A leucine amid a run of alanines and other nonpolar residues marked the helical site on the target, the His-Xaa-Ser system protein HxsD from Gammaproteobacteria.

Target sequence: MTWPVTLKLDSAAYPLSVVQRAAYSLADTVTIQVGIEANQISLTAHPAESRLTLSPEQAHSLILEHLNDFALRDHIHRETAGLREVLARAALAGCGISQ

Starting minibinder, 93 residues: SKLEEAQAKLLEVYAADKEAQEVLEKNLQGFLYLVDDAFDAVAEEAGRSEEEQAKDKKFAKKIKKEIREAFAAGELPVDAKKILLELVKHVMQ

Co-folded model of the target and the binder:
Amino acid sequence: MTWPVTLKLDSAAYPLSVVQRAAYSLADTVTIQVGIEANQISLTAHPAESRLTLSPEQAHSLILEHLNDFALRDHIHRETAGLREVLARAALAGCGISQ
Amino acid sequence: SKLEEAQAKLLEVYAADKEAQEVLEKNLQGFLYLVDDAFDAVAEEAGRSEEEQAKDKKFAKKIKKEIREAFAAGELPVDAKKILLELVKHVMQ
């Protein structure tokens, strides 16, 4: 594997917002360019200037780890909206609650 | 009491939401993300002060430890209802 590290992603599995958040989270480690090609999202990564020598294989693994982390978080956010709403309303109802 | 009413409402919503049950009872990282997302929503929608958010952050660390311990005990599904009731009690204080 050589630089730059490239990935092509199905936008249904990895929405653009997920990809952008993952790229931002890695900015100190790799510089990531995000592109849109029809129904695919492309990533092109180079090592960040201030980092130790980073192998392409290590960068590829980090990028996948962060993508999957943010994709899971996005899925959880969607699946738990009802519970979040109840908790937020409970907090509002608690405003001014005192003995 | 208002606390008991809020807790009953939470349990009602939880019982009706099979997708949330699957996440919280079987997925450690999913439950941890819910805690973070819930406190973000609480801070934003209830207008929590910086002092209140600091208390929320300390409580979130405590509750995440409880979640990790529940999953480490190896009994699945995890009793997410108990933890969710603690969350309601905290946010109403």

That leucine, target L87, lay against binder V42 in helix 3 and binder L87 and V88 in helix 5. Nothing here was measured: all structures and binding outcomes were computed predictions. Each mutant was made from the running best, initially the starting design, and compared with it.

L87Y with M92N seemed to hurt predicted binding severely. In helix 5, binder L87 had rested on target L87, and binder M92 on target A90. The mutant could not be placed reliably on the target. Crowding by tyrosine or loss of a nonpolar contact to asparagine was plausible, but the two could not be separated.

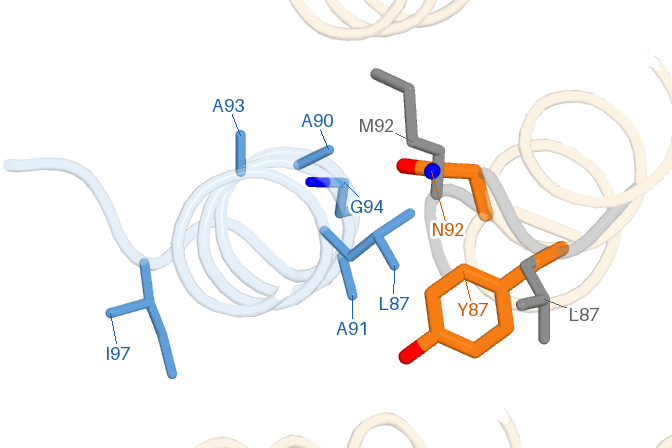
L87Y and M92N near target L87, A90, A91, A93, G94 and I97, with old side chains gray, new ones orange and target residues blue. In every panel, a dashed line is a polar contact in that particular model; the text follows the consensus of the predictions, so the two can differ.

The L87P mutant looked, in prediction, like a far worse binder than the running best. No dependable bound arrangement emerged. Proline lacks both leucine's reach and a backbone amide hydrogen, so it may have distorted helix 5 as well as giving up the contact with target L87.

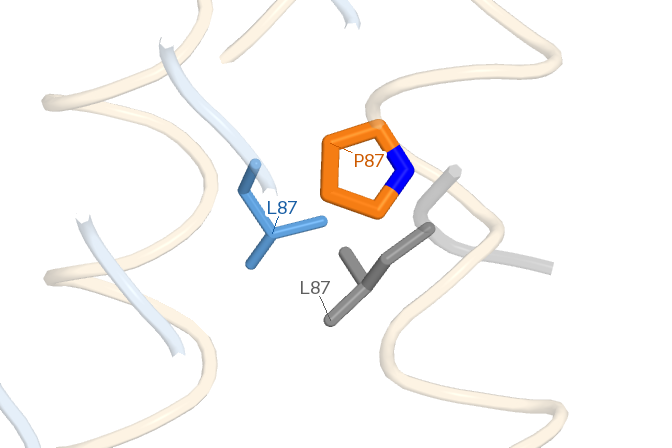
L87P laid onto the earlier design's pose, beside target L87.

A41R with L84V probably left the binder holding the target far less tightly, as modelled. Binder A41 in helix 3 had touched target R84, while binder L84 in helix 5 had only grazed target L83. The mutant's placement was uncertain. One arginine beside another suggested repulsion, though valine, a poorer helix former than leucine, could also have contributed.

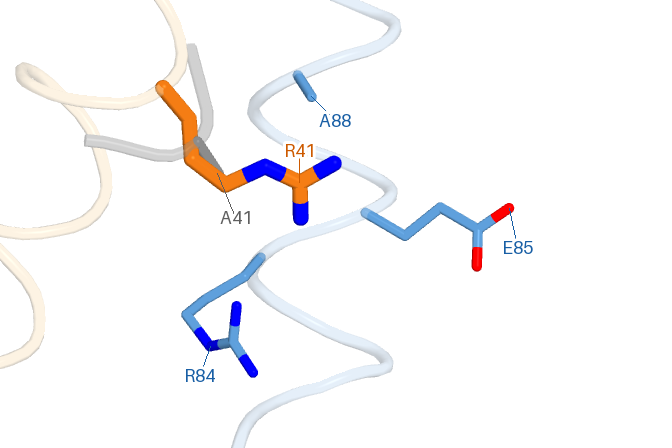
A41R beside target R84, E85 and A88.

When introduced into helix 3, Y33K impaired predicted binding. The tyrosine had hydrogen-bonded to target D69 and lain against L72, R73 and I76. Lysine kept only I76, and binder Q29 also lost target L72. A flexible, positive chain was apparently a poor substitute for a broad ring tipped with a hydroxyl.

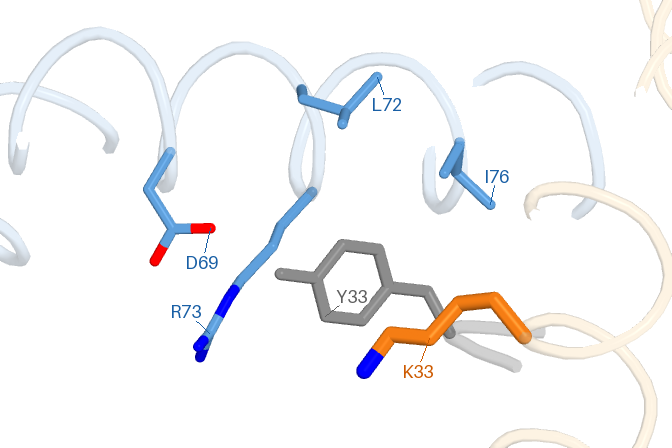
Y33K with target D69, L72, R73 and I76.

For L24Y, the computed call was worse. Binder L24 in helix 2 had scarcely reached target L83, whereas tyrosine pressed against both T80 and L83. Elsewhere, binder Y33 drew closer to target D69, and binder D37 lost its packing against target H77. The larger ring may have shifted its neighbors at a cost that outweighed the added contact.

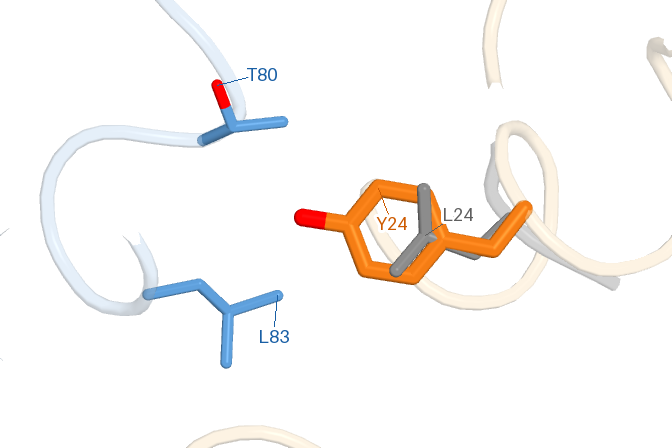
L24Y near target T80 and L83.

Had V91A and M92Y been adopted, the expected hold on the target would have been far weaker. At the end of helix 5, binder V91 had covered target A90 and A91, and binder M92 had met A90. The mutant gave no trustworthy complex. These small target residues may need closely fitted partners, but neither the shrinkage nor the added ring could be blamed alone.

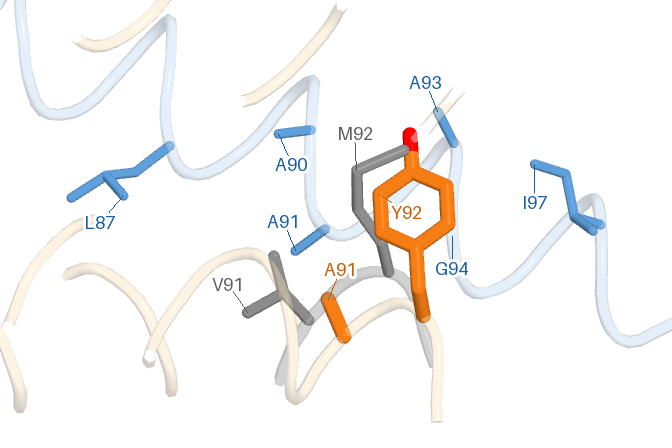
V91A and M92Y with target L87, A90, A91, A93, G94 and I97.

E45L seemed not to matter for predicted binding. The helix 3 glutamate had touched target A88; leucine kept that contact and added target R89. Extra nonpolar surface here brought no evident benefit, and the starting design remained the running best.

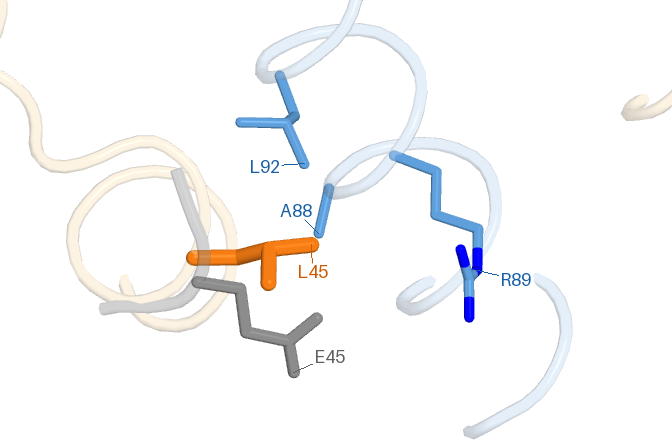
E45L beside target A88, R89 and L92.

The A41F mutant looked like a better binder in the model, and became the running best. Alanine had reached only target R84, while phenylalanine spread across R84, E85 and A88. Binder D37 also gained a salt bridge to target R84, although binder V42 and A46 lost target A91. The ring probably suited the site because arginine and glutamate have nonpolar stems, which could form a shelf with the nearby alanine.

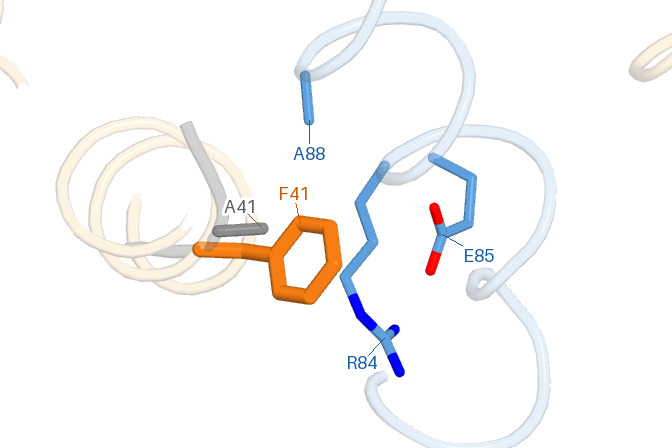
A41F beside target R84, E85 and A88.

K9H with A20L probably loosened binding, according to the prediction, and was set aside. In helix 1, histidine touched target V86 as lysine had. In helix 2, leucine settled against target T80 and L83, which alanine had only brushed. However, binder Y14 lost target L83 and binder L87 lost target L87. The interface appeared to have shifted, though this pair did not reveal which mutation was responsible.

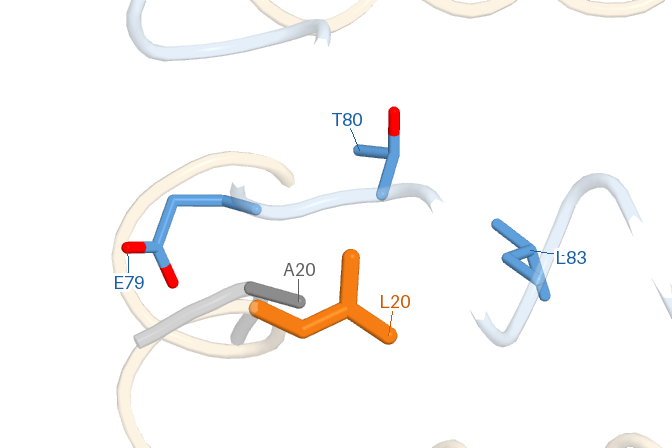
A20L near target E79, T80 and L83.

When introduced into helix 2, E19P had no appreciable effect on computed binding and was not kept. Proline preserved the contact with target E79 while removing a negative charge close to it, so that repulsion seemed to cost little. Proline is often tolerated near the start of a helix, which may have applied here.

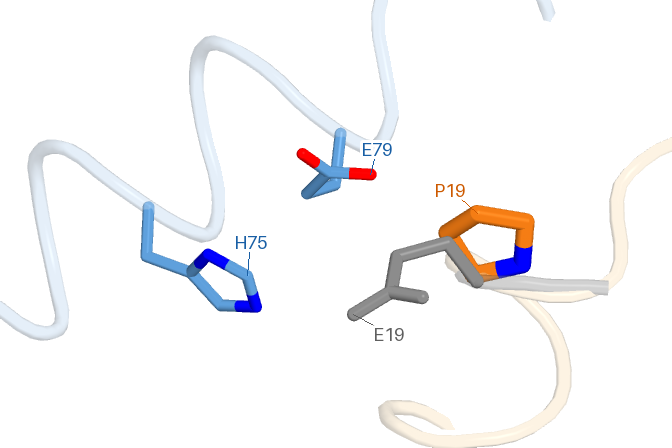
E19P with target H75 and E79.

For A6S, the computed call was no difference, and alanine stayed. Both side chains, in helix 1, only skimmed target V86 and A90. The position seemed peripheral enough to accept a small hydroxyl.

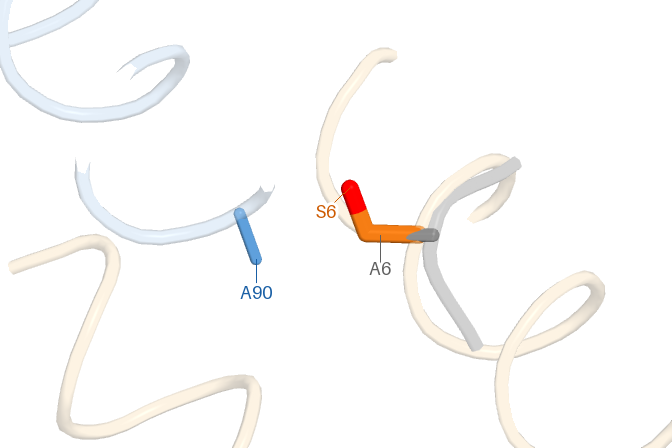
A6S near target A90.

With K9E and L34F, the target was expected to be held more tightly, and both joined A41F in the running best. Binder E9 kept the contact with target V86 and formed a salt bridge to target R89, which lysine could not do. In helix 3, binder F34 extended leucine's contact with target T80 to include L83. Binder V23 also gained target H75 and E79, while binder Y33 lost target I76. Charge pairing and fuller nonpolar packing were both reasonable explanations, but neither mutation was tested alone.

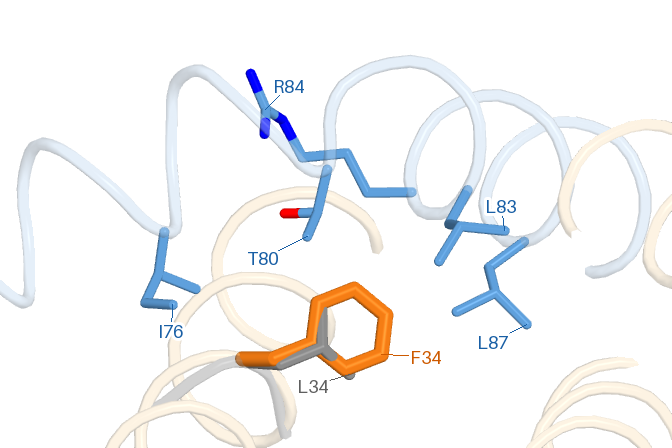
L34F among target I76, T80, L83, R84 and L87.

L10M seemed to make little difference to modelled binding and was not carried forward. In the running best, this helix 1 leucine lay against target V86 and L87. Methionine kept both and also reached L83, but its greater flexibility may have offset the extra contact.

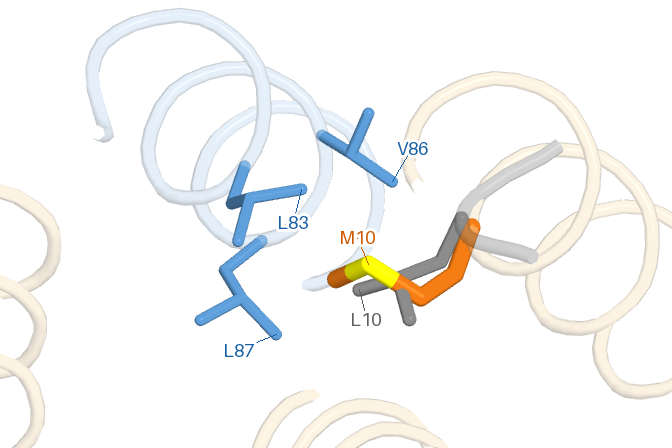
L10M with target L83, V86 and L87.

The mutant combining D17A and F41Q looked far worse than the running best in predicted binding. Binder D17, in a loop, had been at the fringe of target E79, and alanine was similarly marginal to target L83. Glutamine hydrogen-bonded to target R84 and still lay against it, but gave up the ring's contacts with E85 and A88. In helix 1, binder E9 and L10 lost target V86, and L10 also lost target L87. Removal of the ring seemed the likelier cause, given the earlier A41F result, although D17A could not be excluded.

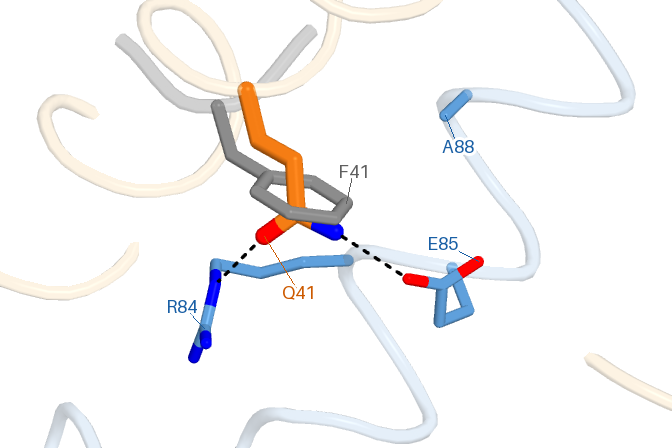
F41Q beside target R84, E85 and A88.

L10I probably left binding about as tight as before, by the prediction, and leucine was retained. Isoleucine met the same target residues, V86 and L87. Together with the methionine mutant, this suggested that the exact shape of a medium-sized nonpolar side chain mattered little here.

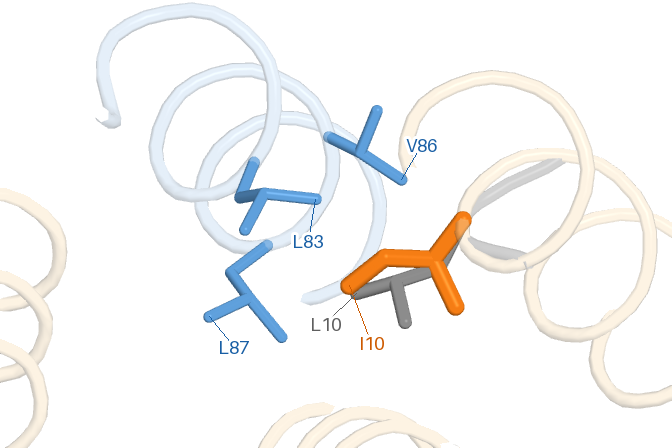
L10I with target L83, V86 and L87.

When introduced together, V13T and Y33R impaired modelled binding, and neither was kept. In helix 1, threonine retained valine's contact with target V86 but lost G82. Arginine gave up tyrosine's hydrogen bond to target D69 and its contact with L72, lying instead against I76 and the like-charged R73. Binder Q29 again lost target L72. The resemblance to Y33K suggested that positive side chains replaced this tyrosine poorly, though V13T may have shared the cost.

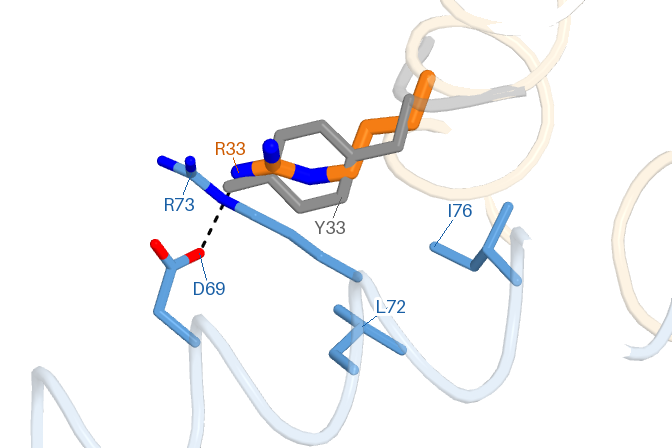
Y33R with target D69, L72, R73 and I76.

For A20L alone, the computed call was no difference, so alanine remained. Leucine again turned glancing contacts with target T80 and L83 into closer packing, while binder V13 traded target V86 for L83 and binder D17 approached the like-charged target E79. This cast some suspicion on K9H in the earlier pair, but the running best had since changed at positions 9 and 34, so the comparison was imperfect.

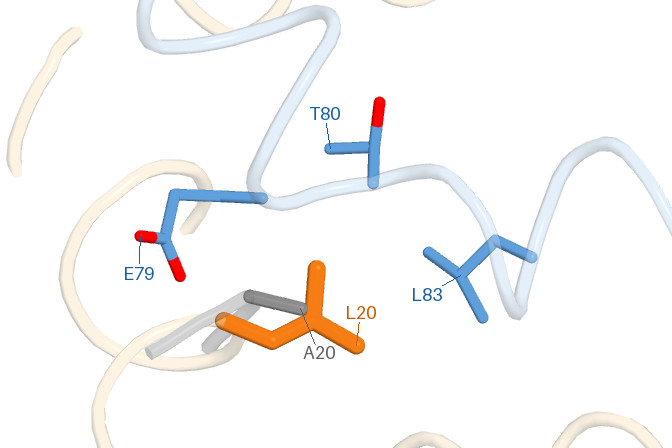
A20L near target E79, T80 and L83.

The overall best carried K9E, L34F and A41F. Its predicted binding was far better than that of the start, and its interface was modelled with confidence.

Final sequence: SKLEEAQAELLEVYAADKEAQEVLEKNLQGFLYFVDDAFDFVAEEAGRSEEEQAKDKKFAKKIKKEIREAFAAGELPVDAKKILLELVKHVMQ

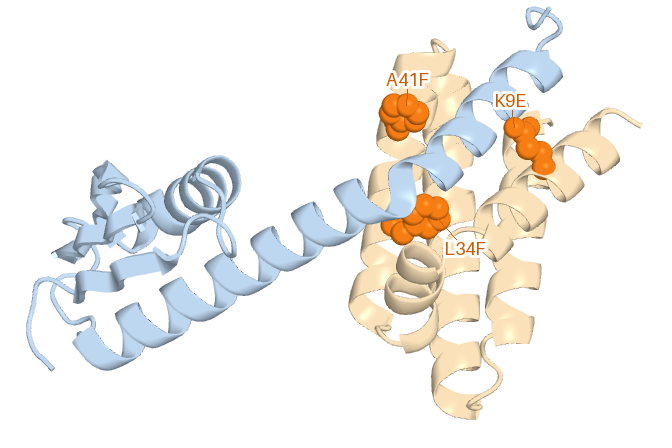
The whole final complex, with the target pale blue, the binder pale orange and the side chains of K9E, L34F and A41F as orange spheres.

Overall, the predictions favored nonpolar cover along the target from T80 to L92, supported by matched polar partners. The clearest gain was phenylalanine at binder position 41, over target R84, E85 and A88. Phenylalanine at 34, on target T80 and L83, and glutamate at 9, opposite target R89, were favored as a pair. Tyrosine was preferred at 33, where it hydrogen-bonded to target D69. Binder D37 linked target H77 and R84, though it was never varied, and position 10 accepted leucine, isoleucine or methionine. In helix 5, the predictions favored keeping the nonpolar binder residues L87, V91 and M92 against target L87, A90 and A91, with the evidence for V91 and M92 coming only from paired mutations.

They argued against proline at binder position 87, tyrosine at 24 and a positive side chain at 33, and less directly against arginine or glutamine at 41. Added contact alone was not enough, since leucine at binder position 20 or 45 touched more of the target without improving predicted binding.